# Designing a minibinder against a DUF952 protein

The target is a DUF952 domain-containing protein from Anaerolineae, possibly a single domain of it: MNIYHIVTAGTWREALEYGTYNADTLKNEGFIHCCTLTQIAGVKEMWFKGISDLLQLEIDPQLLSSDLKYEDSHQTGELFPHIYGPLNLDAVIKVTVCE

The starting design is an 88-residue minibinder: SKEARRKRFEELKLLVESMKVINRLRYERFKREGRNMTEEDYQSIKDSLDEIEKQLDDAAEANELSIEFLQSRLERLEKVIEKLAGIQ

Predicted complex (target, then binder):
Amino acid sequence: MNIYHIVTAGTWREALEYGTYNADTLKNEGFIHCCTLTQIAGVKEMWFKGISDLLQLEIDPQLLSSDLKYEDSHQTGELFPHIYGPLNLDAVIKVTVCE
Amino acid sequence: SKEARRKRFEELKLLVESMKVINRLRYERFKREGRNMTEEDYQSIKDSLDEIEKQLDDAAEANELSIEFLQSRLERLEKVIEKLAGIQ
Repeated sequence: MNIYHIVTAGTWREALEYGTYNADTLKNEGFIHCCTLTQIAGVKEMWFKGISDLLQLEIDPQLLSSDLKYEDSHQTGELFPHIYGPLNLDAVIKVTVCE
Repeated sequence: SKEARRKRFEELKLLVESMKVINRLRYERFKREGRNMTEEDYQSIKDSLDEIEKQLDDAAEANELSIEFLQSRLERLEKVIEKLAGIQ
């Protein structure tokens, strides 16, 4: 089951130049926040409302080089996929512009 | 509006650049791992992406935009890339 990550175009462009995506949360929390297909709308509304220039990354977990864990870090009763380490760009199978 | 068209244009160019970088990194990894993706397949995808990028640049210079056509081409190429990267 593919997982998704929301990122600004500017941050994504930096990742393309660097060759790997190291979300700021890796330093602060130890993992990259992702979501499932059904969780995307809620994540956009809760965390990204009113923010422009967003991209959606679709990620194949079988191509990830870092560990993937489903956790409830916000105590919502719902598990979210977390990538424990850098996101290797070759695991990204689709990039789309958020509306 | 002129700004909306320019923004959409920059978005499509970023998507093309994304696919070029990702496809190259995936090819290099698959080659190291002995997975099936020939240099010919990689180069064909790269050539298609380069052509789409040129068409985007030409359309921007002419200030005429056929975004739907170019976006459709990109979506079809994404499906080809997914097949080549997936488990066959």

The binder's first helix lies across a largely nonpolar site, formed by the target's helical Trp12, Leu16, Leu63 and Leu89, its loop residue Val92, and a strand carrying Val95 and Val97. The target's Asp53, Asp90 and Lys94 add charge.

Every structure here is modelled, and every gain, loss or tie is an estimate from computation, with nothing measured. Each mutant is made from, and compared with, the best design so far, called the incumbent. All changes are to the binder.

## E78D

Glu78, in the binder's third helix, rests against the target's Lys94. Does it matter if the acid is one carbon shorter?

Prediction: The mutant ranks about level, and the incumbent stays. Asp78 only grazes the target's Ile93 and Lys94, so the original packing probably contributes little.

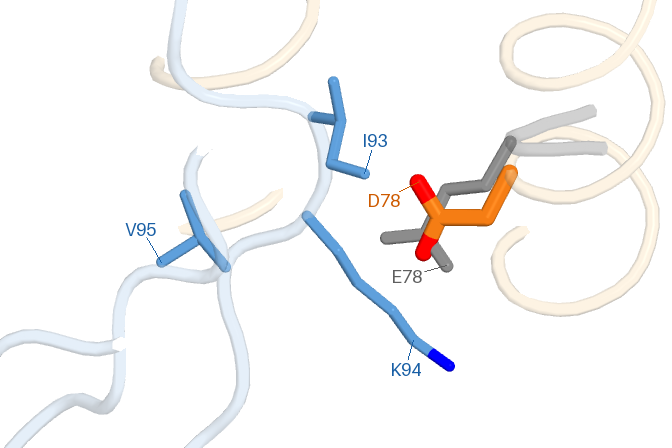
E78D beside the target's Ile93, Lys94 and Val95, with the old side chain gray, the new one orange and target residues blue. In every panel, a dashed line is a polar contact in that particular model; the description keeps to bonds found in a majority of the models.

## I81T

The binder's Ile81, also in the third helix, has no lasting contact with the target. What does a smaller, polar threonine do?

Prediction: The score is essentially unchanged, and the change is dropped. Thr81 likewise makes no steady contact in this setting.

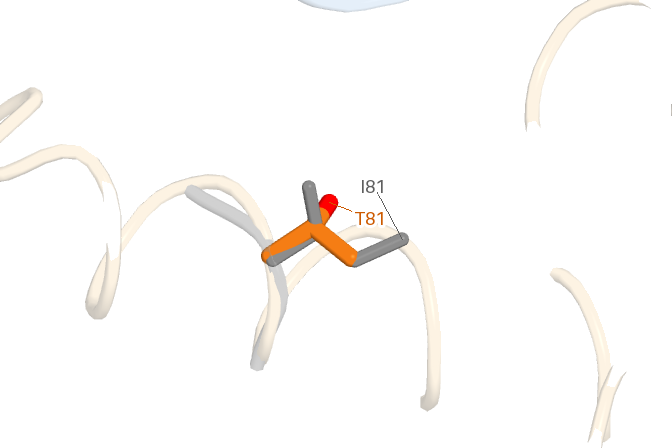
I81T, with no target residue near enough to draw.

## F30K

Phe30, in the binder's first helix, packs against the target's Leu63. Can lysine stand in for the ring?

Prediction: This mutant is inferior by the score. Lys30 finds no steady partner, and the binder's Ile22 loses the target's Leu89, although Arg26 gains the target's Ile93. A flexible, charged side chain probably suits this nonpolar spot less well.

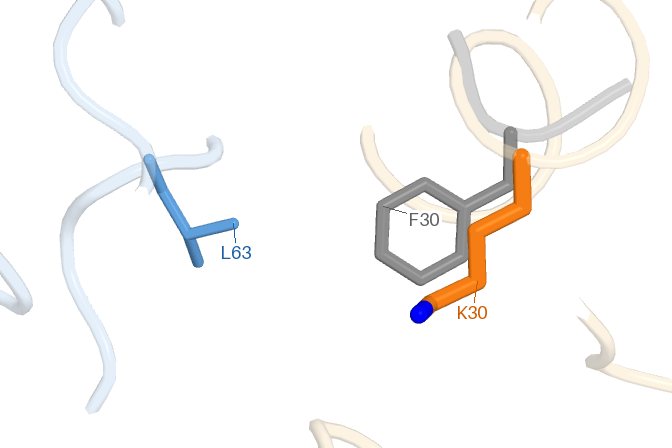
F30K next to the target's Leu63.

## K7F, L15M and I22L

Along the binder's first helix, Lys7 forms a salt bridge with the target's Asp53, Leu15 packs on Val95, and Ile22 on Leu89 and Val92. How do phenylalanine, methionine and leucine fare in their places?

Prediction: They rank far worse. The new residues do find partners on the target: Phe7 meets Val97, Met15 meets Leu55, Val95 and Val97, and Leu22 adds Trp12. The binder's Glu82 also pairs with the target's Lys94. But the binder's Arg26 loses its packing and backbone hydrogen bond with the target's Asp90, and Ser18 slips off the target's Leu16. Those losses may outweigh the gains, though no single change can be blamed.

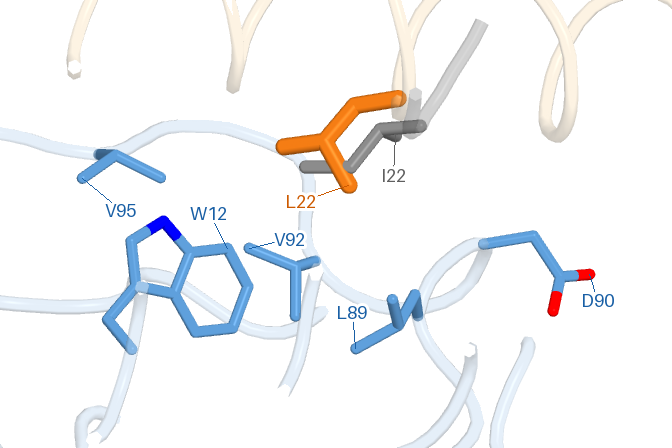
I22L among the target's Trp12, Leu89, Asp90, Val92 and Val95.

## F9A, M37F and A85N

The binder's Phe9 lies in the first helix, Met37 in a loop and Ala85 in the third helix. None touches the target steadily. What follows from changing all three?

Prediction: The mutant ranks better and becomes the incumbent, carrying all three changes forward. The new residues make no steady target contact either. Elsewhere, the binder's Leu14 gains the target's Leu55, while Phe30 loses Leu63, a contact that is evidently dispensable here. The contacts do not explain the improvement, and the credit cannot be divided.

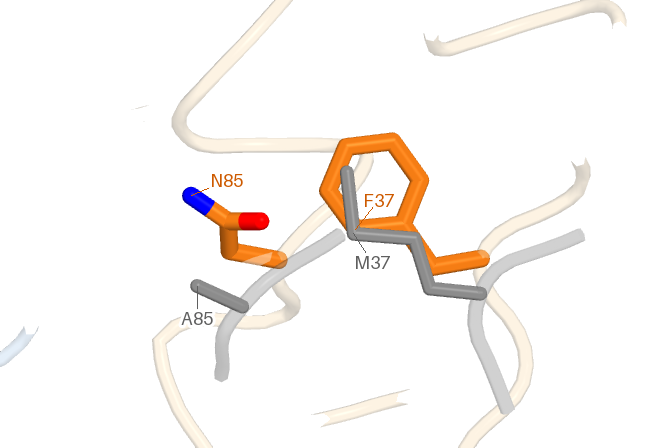
A85N and M37F, with no target residue within drawing range.

## K20G

Lys20 sits in the binder's first helix without a steady target partner. What happens when glycine removes its side chain?

Prediction: The two designs rank about equally, so Lys20 stays. Gly20 makes no steady contact either, and glycine's usual cost to a helix does not show in the ranking.

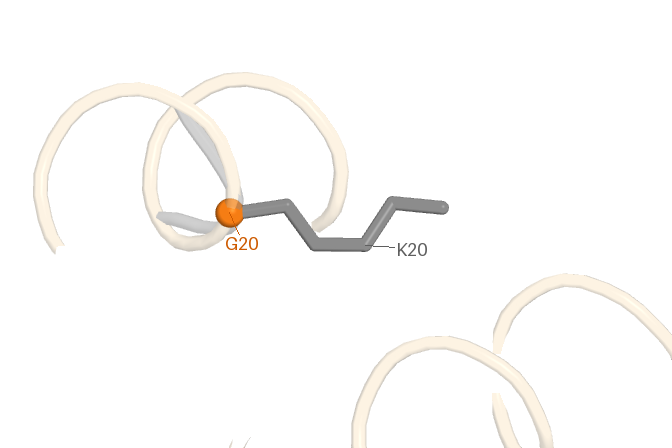
K20G, with no target residue close enough to show.

## E11Y

The binder's Glu11, in the first helix, packs on the target's Val97. How does an aromatic ring compare?

Prediction: It is roughly a tie, and the incumbent holds. Tyr11 reaches the target's Leu55 as well as Val97, but the binder loses the Lys7 salt bridge to Asp53 and the Leu15 contact with Val97. Gains and losses may cancel.

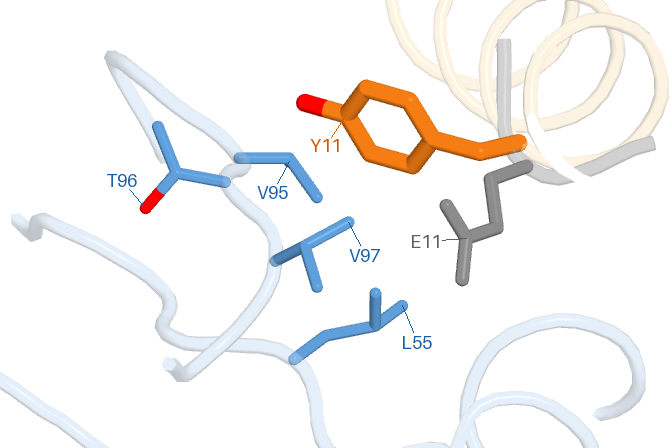
E11Y with the target's Leu55, Val95, Thr96 and Val97.

## I22Q

The binder's Ile22 sits against the target's Leu89 and Val92. Can glutamine fill that space?

Prediction: By the score, the mutant is far inferior. Gln22 keeps Val92 but lets go of Leu89. The binder's Leu14 also loses the target's Leu55, while Arg26 gains Ile93. An amide is probably poorly suited to these nonpolar neighbours. Shape may matter too, since the mutant containing Leu22 also fares badly, albeit with other changes.

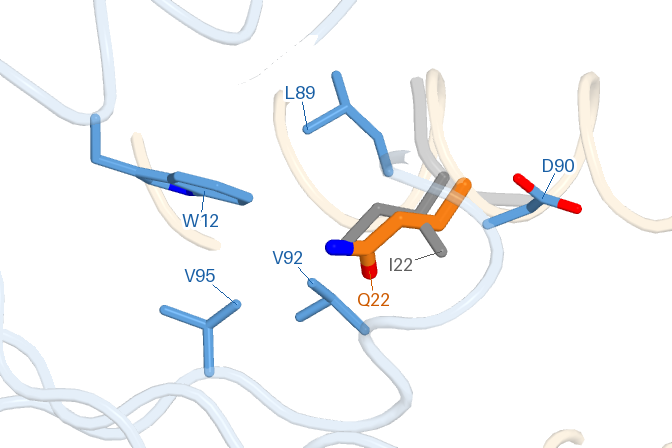
I22Q amid the target's Trp12, Leu89, Asp90, Val92 and Val95.

## K7N

The binder's Lys7 pairs with the target's Asp53. What is the effect of a neutral asparagine?

Prediction: The ranking hardly moves, and Lys7 is retained. Asn7 has no steady target contact, so the salt bridge seems to be worth little, as is common for ion pairs exposed to water.

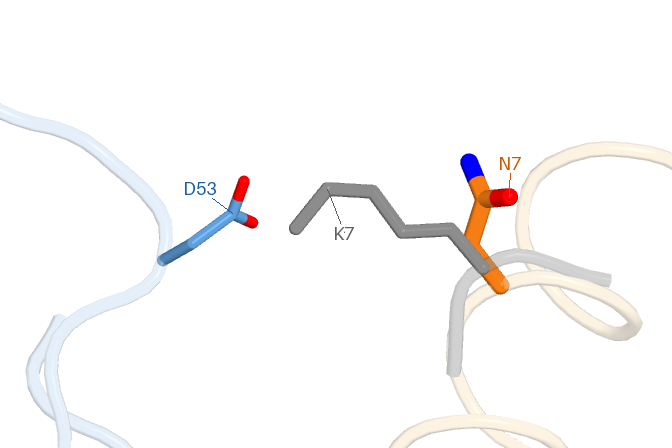
K7N near the target's Asp53.

## R8E

Next door in the first helix, the binder's Arg8 has no lasting target contact. Does reversing its charge matter?

Prediction: The mutant ranks worse. Glu8 has no steady partner either, while the binder's Leu14 loses the target's Leu55 and Glu78 settles against Lys94. These contacts offer no clear explanation, although repulsion from the target's nearby Glu99 is possible.

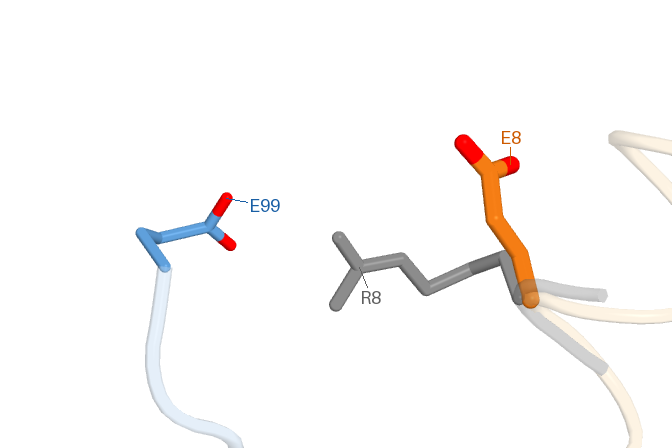
R8E and the target's Glu99.

## V21W, R35Y and E78D

The binder's Val21, in the first helix, packs on the target's Leu16. Its loop residue Arg35 brushes the target's Leu63, and Glu78 now only skims Lys94 and Val95. What do two aromatic rings and a shorter acid bring?

Prediction: The result is far inferior by the score. Trp21 still meets Leu16, Tyr35 has no steady contact, and Asp78 packs and forms a salt bridge with Lys94. The binder's Leu15 and Leu25 gain the target's Thr96 and Asp90, respectively. Yet once again Arg26 loses its hold on Asp90, and Ser18 loses Leu16. Tryptophan's bulk may displace the helix, but that change is not tested alone.

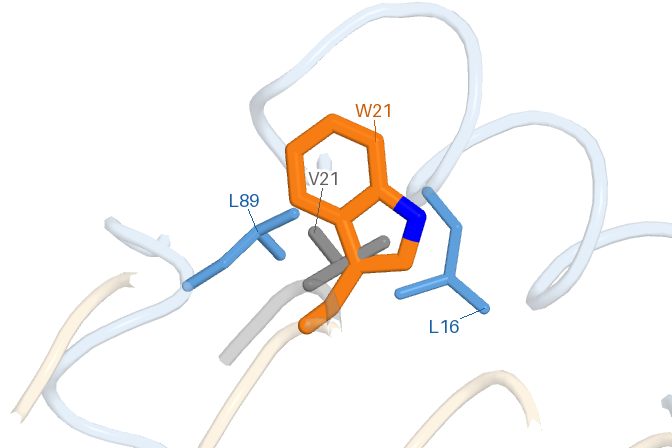
V21W beside the target's Leu16 and Leu89.

## K7I, L15Y and R26E

The binder's Lys7 pairs with the target's Asp53, and Leu15 packs on Val95 and Val97. Arg26, further along the first helix, packs on the target's Asp90 and hydrogen-bonds to the backbone of Asp90 and Val92. How does the interface respond to isoleucine, tyrosine and glutamate?

Prediction: The mutant ranks far worse, and no reliable bound arrangement emerges. Glutamate cannot donate arginine's hydrogen bonds and would bring negative charge toward Asp90. That makes R26E a plausible cause, though the other changes may contribute.

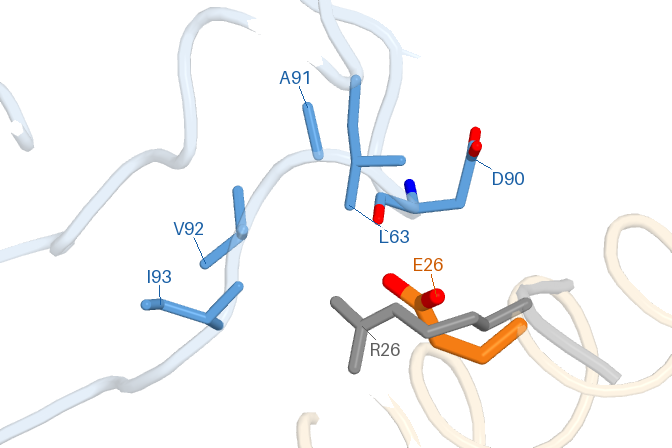
R26E, overlaid on the incumbent's pose, with the target's Leu63, Asp90, Ala91, Val92 and Ile93.

## S18E

Midway along the binder's first helix, Ser18 hydrogen-bonds to the target's Trp12 and packs on Leu16 and Val95. What does glutamate do here?

Prediction: This single change is far inferior by the score and leaves the binder's placement uncertain. Serine probably fits because it is small and can satisfy its hydroxyl in a tight, nonpolar space. Glutamate would have to bury both extra bulk and a charge.

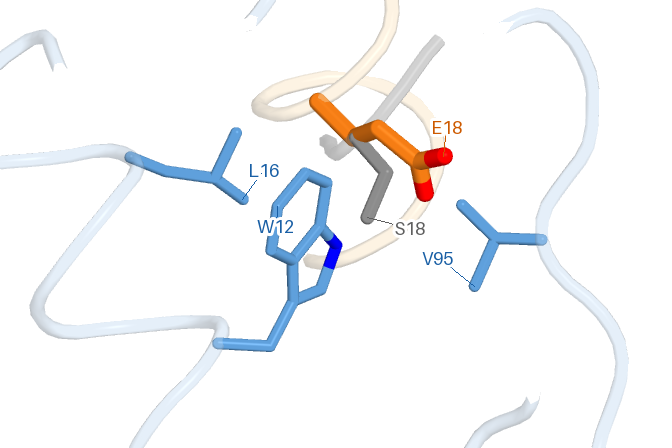
S18E with the target's Trp12, Leu16 and Val95.

## I81T alongside Ala9, Phe37 and Asn85

The binder's Ile81 still has no steady target contact, but Asn85 now sits one helical turn away. How does threonine fare in this background?

Prediction: The mutant is superior by the score and becomes the incumbent. Thr81 only brushes the target's Ile93, but Asn85 now hydrogen-bonds to that residue's backbone. The binder's Leu15 gains the target's Thr96 and Phe30 regains Leu63, while Leu14 loses Leu55. The smaller threonine may let Asn85 approach the strand, which would explain why the same change is neutral with Ala85.

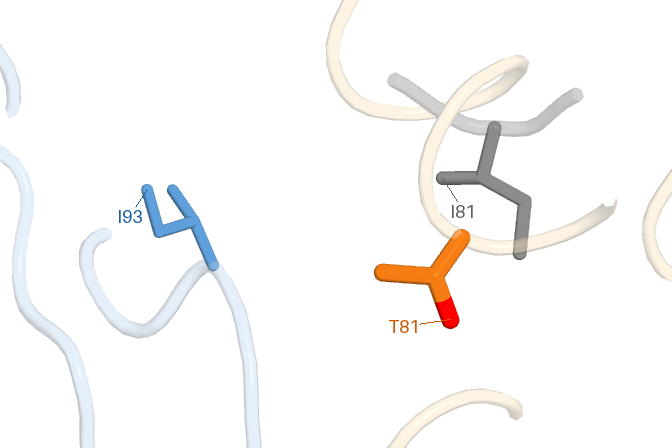
I81T next to the target's Ile93.

## E11D, R26I and R29N

The binder's Glu11 packs on the target's Val97, close to the like charge of Asp53. Arg26 bonds to the backbone of the target's Asp90 and Val92. Arg29, a turn further on, forms a salt bridge with Asp90, packs on Leu63 and hydrogen-bonds to its backbone. Can shorter side chains do these jobs?

Prediction: The mutant ranks worse. Asp11 keeps the same neighbours, but Ile26 merely packs on Asp90 and Asn29 scarcely reaches it. The binder's Phe30 loses the target's Leu63, while Leu14 regains Leu55. Losing the arginines' polar bonds is the likeliest cause, though their shares cannot be separated.

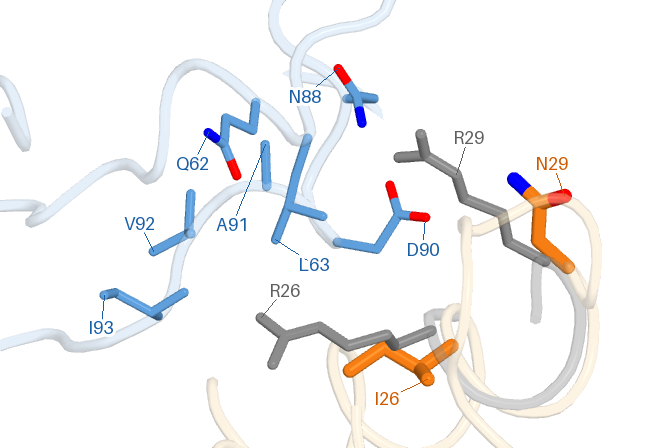
R26I and R29N with the target's Gln62, Leu63, Asn88, Asp90, Ala91, Val92 and Ile93.

## L25A, R26E and E78V

In the binder's first helix, Leu25 packs on the target's Leu89, and Arg26 holds Asp90 and the Val92 backbone. Glu78 lightly touches the target's Lys94. What comes of alanine, glutamate and valine?

Prediction: The mutant is far inferior by the score, with no dependable model of how it docks. Both mutants containing Glu26 behave this way, consistent with repulsion from Asp90. Removing the leucine may add to the damage, and neither mutant isolates R26E.

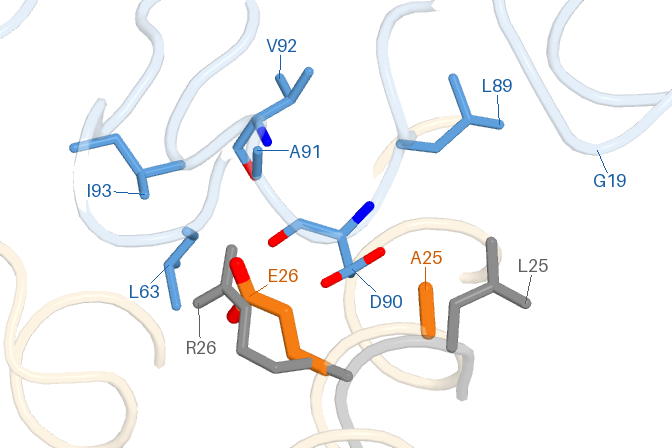
R26E and L25A, placed on the incumbent's pose, with the target's Gly19, Leu63, Leu89, Asp90, Ala91, Val92 and Ile93.

## What this target wants from a binder

The best design overall carries F9A, M37F, I81T and A85N: SKEARRKRAEELKLLVESMKVINRLRYERFKREGRNFTEEDYQSIKDSLDEIEKQLDDAAEANELSIEFLQSRLERLEKVTEKLNGIQ

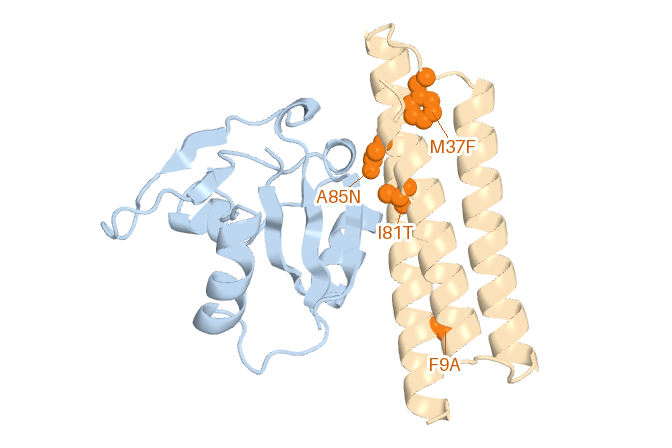
The whole final complex, with the target pale blue, the binder pale orange and side chains that differ from the start as orange spheres.

This design ranks far better than the start, and its interface is predicted with confidence. All of its changes lie away from the original contacts.

The predictions favor keeping a nonpolar face on the binder's first helix. Leu14 meets the target's Ala9, Trp12 and Arg13, and Leu15 meets Val95, Thr96 and Val97. Val21, Ile22, Leu25 and Phe30 cover the target's Leu16, Val92, Leu89 and Leu63, respectively. Single changes most clearly support nonpolar isoleucine at binder position 22 and a small serine at 18, bonded to the target's Trp12.

They also favor long, positive hydrogen-bond donors at binder positions 26 and 29, facing the target's Asp90 and nearby backbone. In the third helix, they favor Thr81 together with Asn85, which reaches the backbone of the target's Ile93. Binder positions 7, 11, 20 and 78 tolerate the single changes tried.

The predictions argue against glutamate at binder positions 8 and 18, glutamine at 22 and lysine at 30. With less certainty, because these come with other changes, they disfavor glutamate at 26, a bulky ring at 21, and any added packing that costs Arg26 its hold on the target's Asp90.